# Nanobody variants against a toxin-antitoxin translational repressor

The target is the cytotoxic translational repressor of a toxin-antitoxin stability system from the Patescibacteria group.

Target sequence: MLLTKGTERSFKRLPKKNQEKTKKQFELLLANYRHPSLRARKMPGANYFEARIDIHYRFTFSLVRKGILVLTIGPHDEGLGKK

Starting nanobody, numbered sequentially along the chain: QVQLQESGGGLVQPGGSLRLSCAASGFTFSDYAMYWVRQAPEKGLEWVSTIGALGSLIYYKDSVKGRFTVSRDNAKNTLYLQMNSLKPEDAAQYYCAKLLLGLMLLKLDDLDLLYRGQGTQVTVSS

Backbone model:
Amino acid sequence: MLLTKGTERSFKRLPKKNQEKTKKQFELLLANYRHPSLRARKMPGANYFEARIDIHYRFTFSLVRKGILVLTIGPHDEGLGKK
Amino acid sequence: QVQLQESGGGLVQPGGSLRLSCAASGFTFSDYAMYWVRQAPEKGLEWVSTIGALGSLIYYKDSVKGRFTVSRDNAKNTLYLQMNSLKPEDAAQYYCAKLLLGLMLLKLDDLDLLYRGQGTQVTVSS
């Protein structure tokens, strides 16, 4: 699983409880992307997935040659663009 | 030129503690995730810990969780590993390392992509 410094910055801005939940969700994703808690789904018309942190926060990721690239972390309604 | 210089190794008894340091130069330290890896005699290189560029994402090998603490001081270009409750199986040459790219891997499973220093020896025996 790969992250950028920008994605780590987004993680750092999360409330502490959401930081801990995000780390748990990353462990679940590394072990089994089909874990029910992730609610991972491929976005229609896009080459990336959205997964759940909790009711308020999501992260997006894509499958790349070297594994999983985390693209964005933040509130569900926040815009998620390329850097 | 990238340089990583590990120090702080030594001989301790089981249950003892050591604090390793890694002085970094030749790159923008605060832009890179940093890693501790180790190698025991006649064994392969083993990932120990990961710390993100901002010091906010931290991961440990399961066998060292609760005993080892990684940290960094970006103002001093220095990476640290506090090792407590040392066991004989922790004896190894310890290296600080970085990836060649600015990306962060949460847990290392391909150690061929690392640049690492000369290492510092940790020996645990009575």

All structures and effects of sequence changes are inferred from computed models and how their interfaces score, not from measurements.

## Round 1: A53P+M104S

With the starting nanobody as the parent sequence, A53P+M104S is expected to hurt. Binder Ala53 and Met104 make backbone hydrogen bonds to target Glu8 and Leu3, respectively, whereas the variant cannot be placed reliably. Proline lacks a backbone NH and may disrupt the first bond, though either substitution could be responsible.

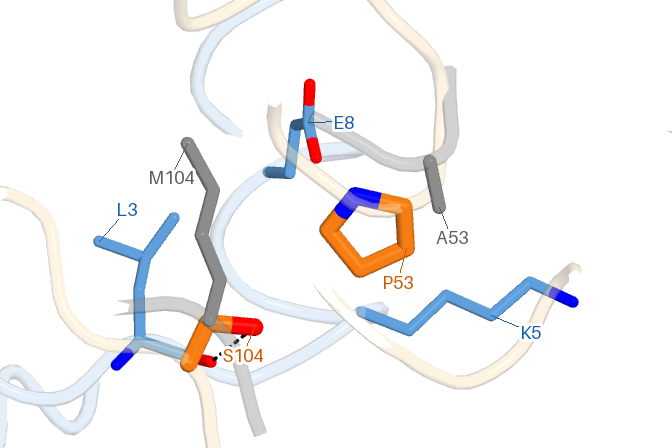
A53P and M104S near target Leu3, Lys5 and Glu8, with old side chains gray, new ones orange and target residues blue. These views use one predicted model apiece and draw its polar contacts as dashes; the text follows the consensus of the predictions, so the two can differ.

## Round 2: L54W+L105Y

L54W+L105Y leaves computed binding about level, and the parent sequence stays. Like the leucines they replace, Trp54 lies against target Lys5, Glu8, Arg9 and Lys12, and Tyr105 against target Leu2. The tryptophan adds a hydrogen bond to the Lys5 backbone, perhaps offset by binder Ser30 and Ala53 losing their contacts with that lysine.

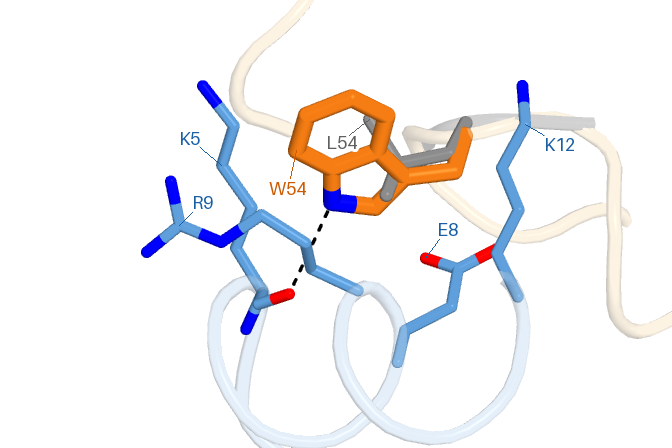
L54W beside target Lys5, Glu8, Arg9 and Lys12.

## Round 3: S56A+L101D

The modelled interface improves with S56A+L101D, which becomes the parent sequence. In CDR2, Ala56 trades serine's side-chain hydrogen bond to target Glu8 for packing against it, while keeping the backbone bond. In CDR3, Asp101 forms a salt bridge with target Lys66, where leucine had no stable partner. Either change could supply the gain.

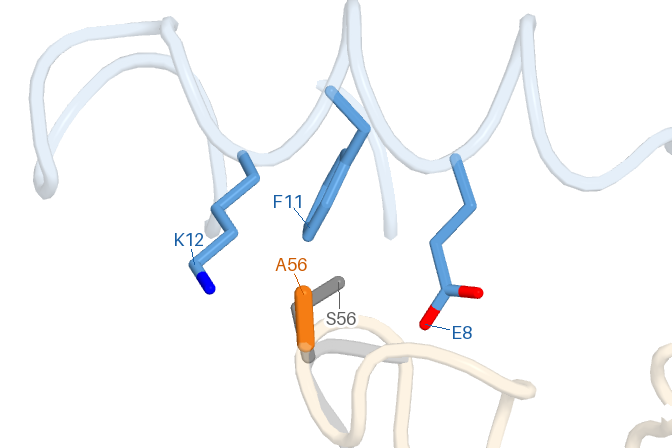
S56A with target Glu8, Phe11 and Lys12.

## Round 4: L54K+L103I

Predicted affinity is much lower for L54K+L103I. Binder Leu54 rests on target Lys5, Glu8 and Arg9, and binder Leu103 on target Leu2, but the variant has no dependable binding mode. A lysine beside two positive target residues plausibly causes repulsion, although the isoleucine may contribute.

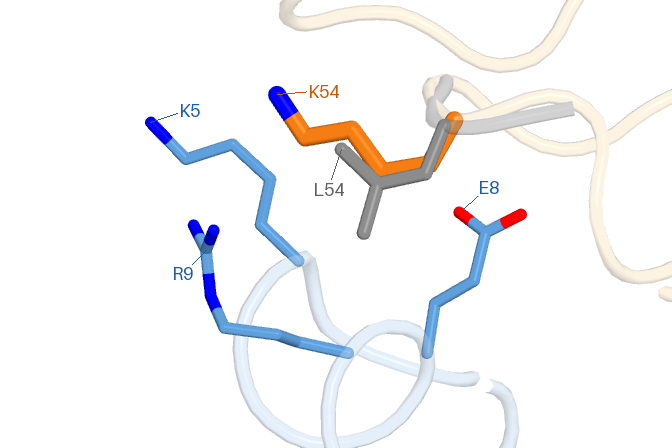
L54K near target Lys5, Glu8 and Arg9.

## Round 5: D31S+Y59L

D31S+Y59L is inferior by the score. Ser31 in CDR1 loses aspartate's salt bridge to target Lys5, and Leu59 in CDR2 loses tyrosine's packing on target Lys23 and Glu27. Elsewhere, Glu27 switches its salt bridge from binder Lys107 to binder Lys65. Both direct losses may matter.

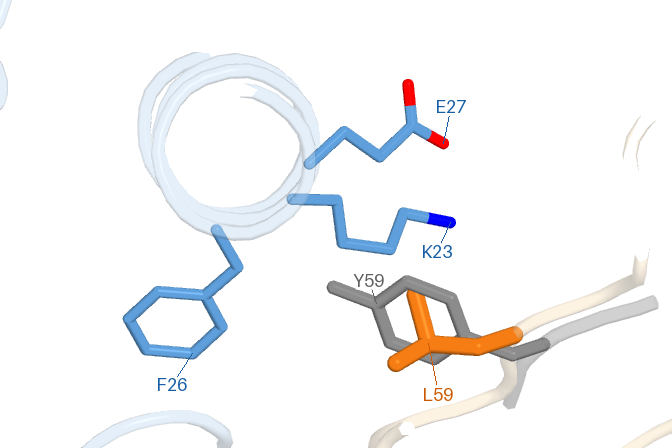
Y59L with target Lys23, Phe26 and Glu27.

## Round 6: A56R

Computed binding goes down sharply with A56R. The binder's alanine nestles among target Glu8, Phe11 and Lys12, and with arginine the complex becomes uncertain. The site probably lacks room for a long side chain, and Lys12 may repel its charge.

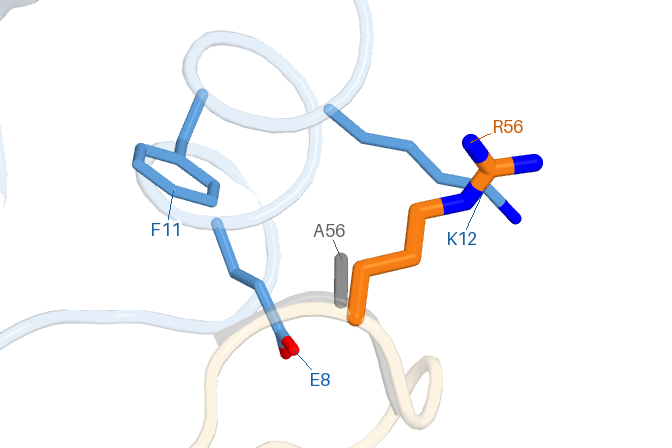
A56R overlaid on the earlier design's pose, beside target Glu8, Phe11 and Lys12.

## Round 7: L103D

L103D makes little difference to predicted affinity and is not kept. The CDR3 leucine packs against target Leu2, while aspartate only grazes target Leu3 and Thr4. This hydrophobic contact therefore seems dispensable.

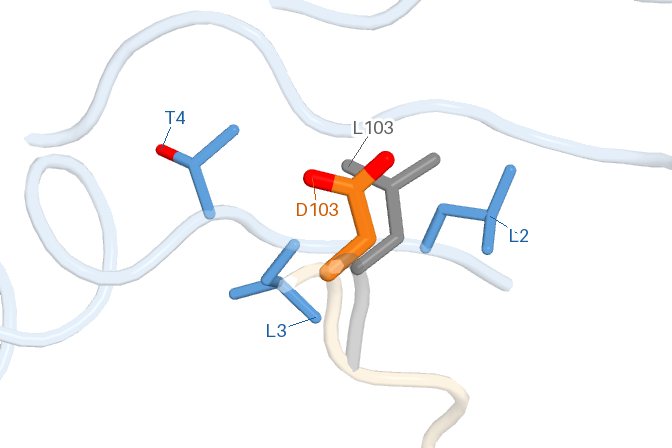
L103D alongside target Leu2, Leu3 and Thr4.

## Round 8: L54D+Y59N

L54D+Y59N is expected to hurt considerably. In the parent sequence, Leu54 covers the target helix around Glu8, and Tyr59 meets target Lys23 and Glu27. The variant yields no trustworthy arrangement, possibly because two short polar side chains cannot replace that packing.

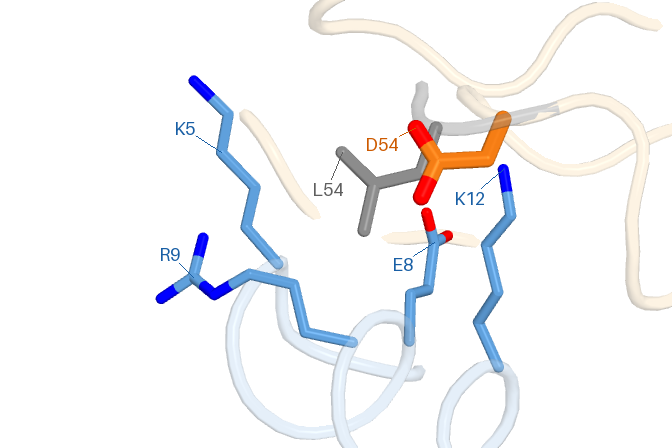
L54D near target Lys5, Glu8, Arg9 and Lys12.

## Round 9: G52S+D101L

With G52S+D101L, the modelled interface deteriorates badly, and the nanobody's placement is unclear. Binder Gly52 only brushes target Glu8, but adding a side chain might distort CDR2. Restoring binder Leu101 also removes the charge that pairs with target Lys66. The two effects cannot be separated.

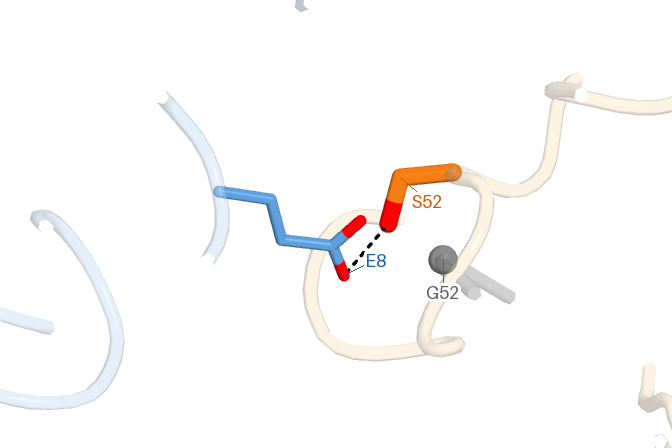
G52S next to target Glu8.

## Round 10: L105V

Predicted affinity is higher with L105V, and it joins the parent sequence. Valine keeps leucine's contact with target Leu2, while nearby binder Leu103 gains packing on target Leu3 and Thr4. A β-branched residue favors an extended backbone, which may help CDR3 lie along the target's N-terminus.

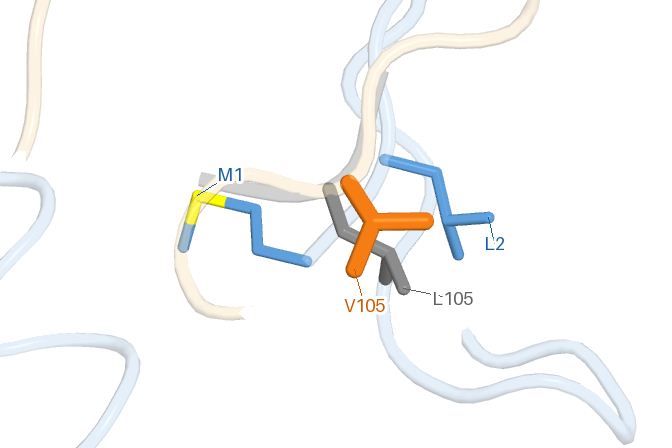
L105V beside target Met1 and Leu2.

## Round 11: Y59Q

Computed binding goes down with Y59Q. Binder Tyr59 now makes only glancing contact with target Lys23, Phe26 and Glu27, and glutamine skims Glu27 alone. The predictions prefer tyrosine, but such faint contacts do not clearly explain why.

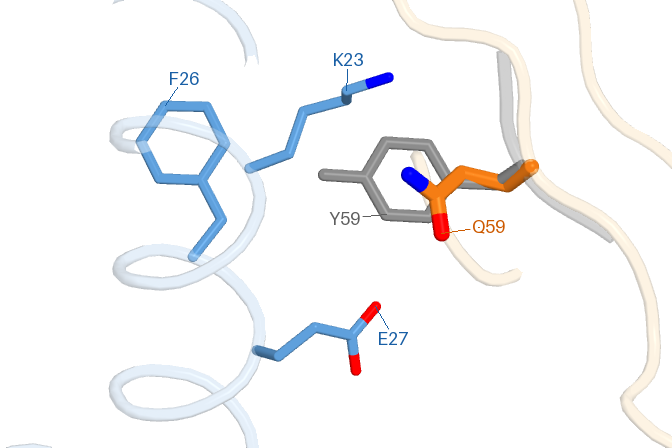
Y59Q with target Lys23, Phe26 and Glu27.

## Round 12: A53D+A56H

A53D+A56H is far inferior by the score. Both binder alanines sit against the target helix and bond to its Glu8 through their backbones, while the variant has no convincing docked position. Aspartate may repel Glu8, and histidine may crowd target Phe11 and Lys12.

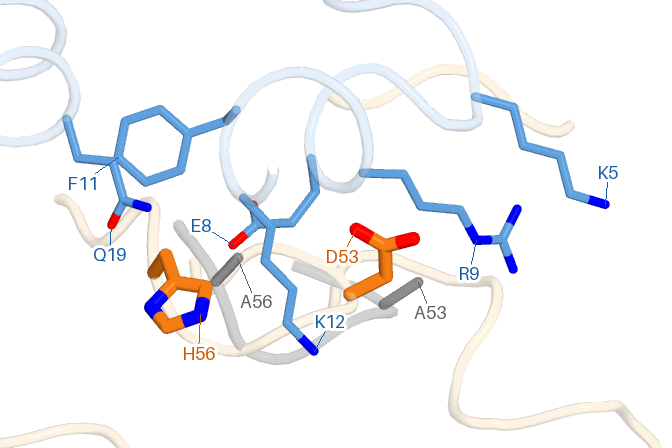
A53D and A56H among target residues including Lys5, Glu8, Phe11 and Lys12.

## Round 13: D31L+G52Y

D31L+G52Y lowers predicted affinity steeply and leaves the bound geometry unresolved. Leucine cannot preserve binder Asp31's salt bridge to target Lys5, and tyrosine may not fit where glycine approaches target Glu8. Either could account for the drop.

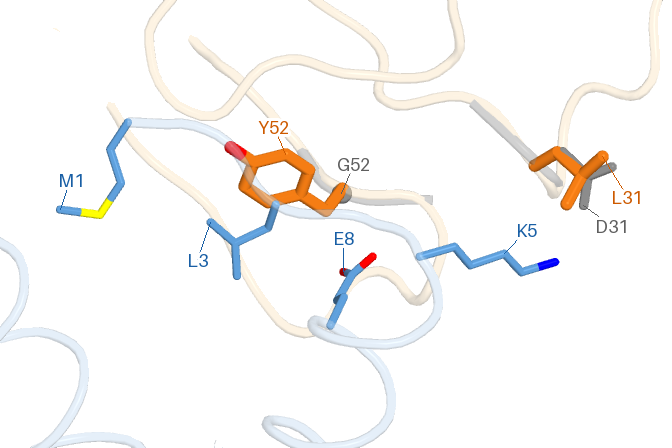
D31L and G52Y laid onto the earlier design's pose, with target Met1, Leu3, Lys5 and Glu8.

## Round 14: I58L+L106V

I58L+L106V is expected to help, and both substitutions are carried forward. Binder Val106 retains the backbone hydrogen bond and packing with target Met1, and meets target Leu30 instead of Leu3. Binder Leu58 loses isoleucine's backbone bond to target Lys23. Elsewhere, binder Met104 gains packing on target Leu3, while binder Lys107 loses its contacts with target Glu27 and Leu30. A better CDR3 fit may outweigh these losses, but neither substitution is tested alone.

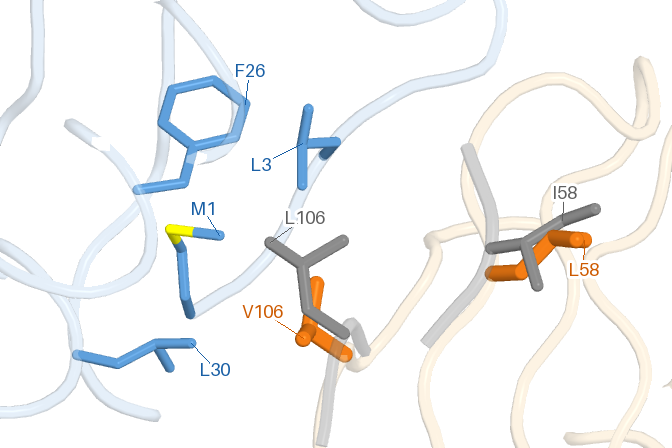
I58L and L106V with target Met1, Leu3, Phe26 and Leu30.

## Round 15: A56S

Computed binding is essentially unchanged by A56S, so the parent sequence keeps alanine. Serine regains its side-chain hydrogen bond to target Glu8 in place of packing, and still contacts target Phe11 and Lys12. This suggests that L101D mattered more in round 3, although the surrounding sequence has since changed.

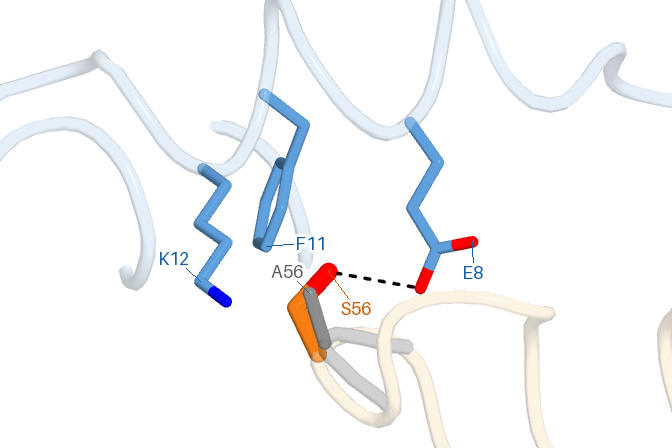
A56S beside target Glu8, Phe11 and Lys12.

## Round 16: D31S+Y59F

The modelled interface deteriorates with D31S+Y59F. Binder Ser31 again forfeits the salt bridge to target Lys5, and phenylalanine loses tyrosine's light contacts with target Met1, Phe26, Glu27 and Leu30. The salt bridge is a plausible cause, but round 11 shows that changing position 59 alone can also be costly.

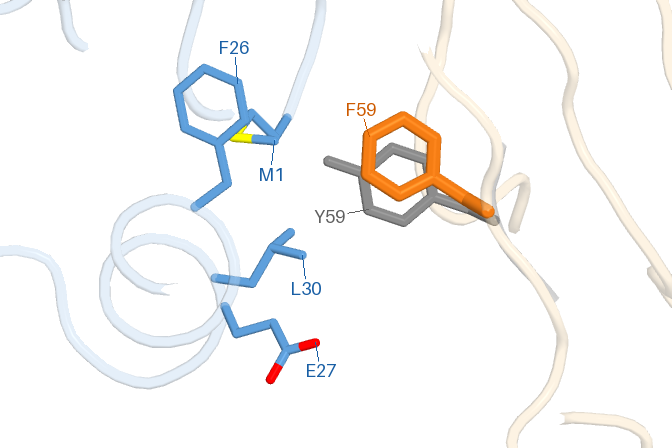
Y59F near target Met1, Phe26, Glu27 and Leu30.

## Round 17: M104Y+V106D

Predicted affinity is far lower with M104Y+V106D. Binder Met104 and Val106 pair their backbones with target Leu3 and Met1, respectively, whereas no reliable complex emerges for the variant. Aspartate probably suits the nonpolar patch at target Met1 and Leu30 poorly, and tyrosine's bulk may add strain.

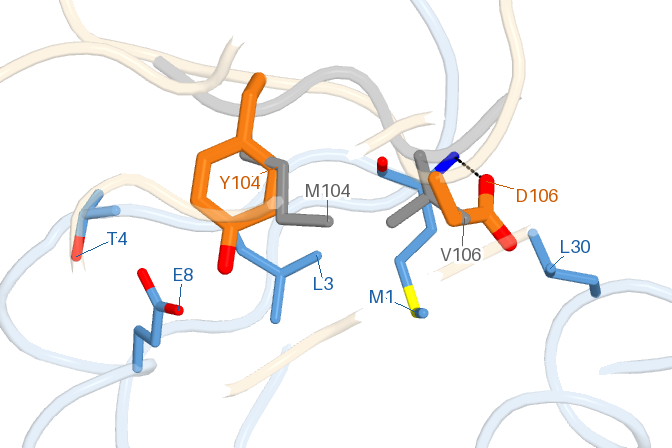
M104Y and V106D with target Met1, Leu3, Thr4, Glu8 and Leu30.

## Round 18: L54S+L103H

L54S+L103H sends computed binding down substantially. Binder Ser54 gives up leucine's packing on the target helix and the backbone bond to Glu8, and binder Ser30, Ala53 and Gly55 also lose contacts there. Binder His103 still meets target Leu2. Because position 103 tolerated aspartate earlier, L54S is the likelier cause, though it is not isolated.

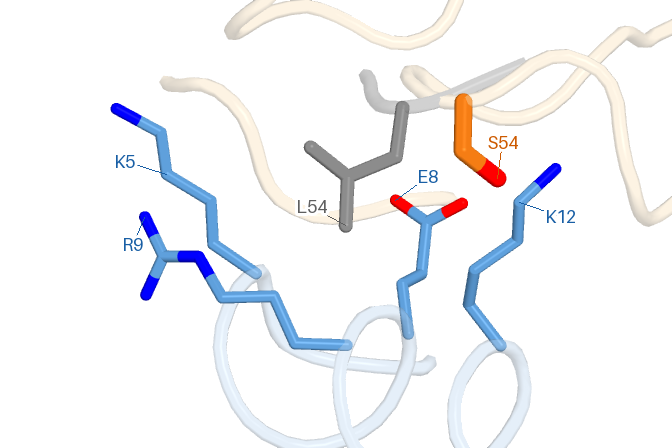
L54S beside target Lys5, Glu8, Arg9 and Lys12.

## S56A+I58L+L101D+L105V+L106V

The best design overall is the parent sequence established in round 14. Its predicted binding is far better than that of the starting nanobody, and its interface is modelled with confidence.

Final sequence: QVQLQESGGGLVQPGGSLRLSCAASGFTFSDYAMYWVRQAPEKGLEWVSTIGALGALLYYKDSVKGRFTVSRDNAKNTLYLQMNSLKPEDAAQYYCAKLLDGLMVVKLDDLDLLYRGQGTQVTVSS

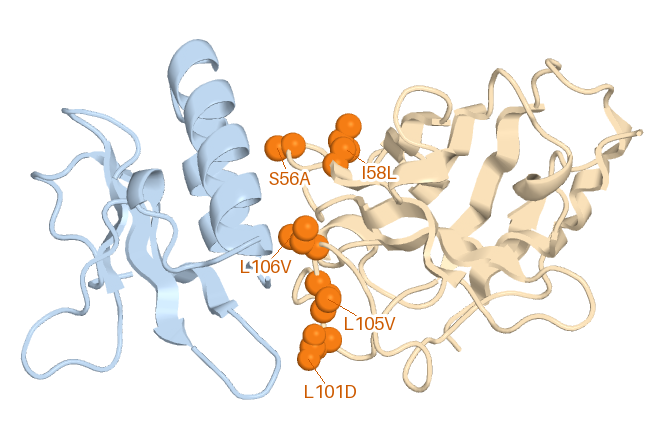
The whole final complex, with the target pale blue, the binder pale orange and side chains that differ from the start as orange spheres.

## What the predictions favor

The predictions favor a compact CDR2 against the target helix, with the backbone of binder residues 53 to 57 hydrogen bonding to target Glu8. Binder position 56 suits alanine or serine, and position 54 a large hydrophobic residue such as leucine or tryptophan. Binder Leu57 covers target Phe11. Gly52, Ala53 and Asp31 also look worth keeping in the binder, the last for its salt bridge to target Lys5, although that evidence comes from paired substitutions.

CDR3 provides the other anchor, with Met104 and Val106 pairing backbone to backbone with the target's N-terminus and adding nonpolar packing. Valine is favored at binder position 105, while position 103 is permissive. Binder Tyr59 is preferred despite its faint contacts. Binder Asp101 may help, but its salt bridge is not among the final model's steady contacts.

The changes to avoid are arginine at binder position 56, glutamine at 59 and, on paired evidence, larger residues at 52 or 53, histidine at 56, charged or small polar residues at 54, and a negative charge at 106.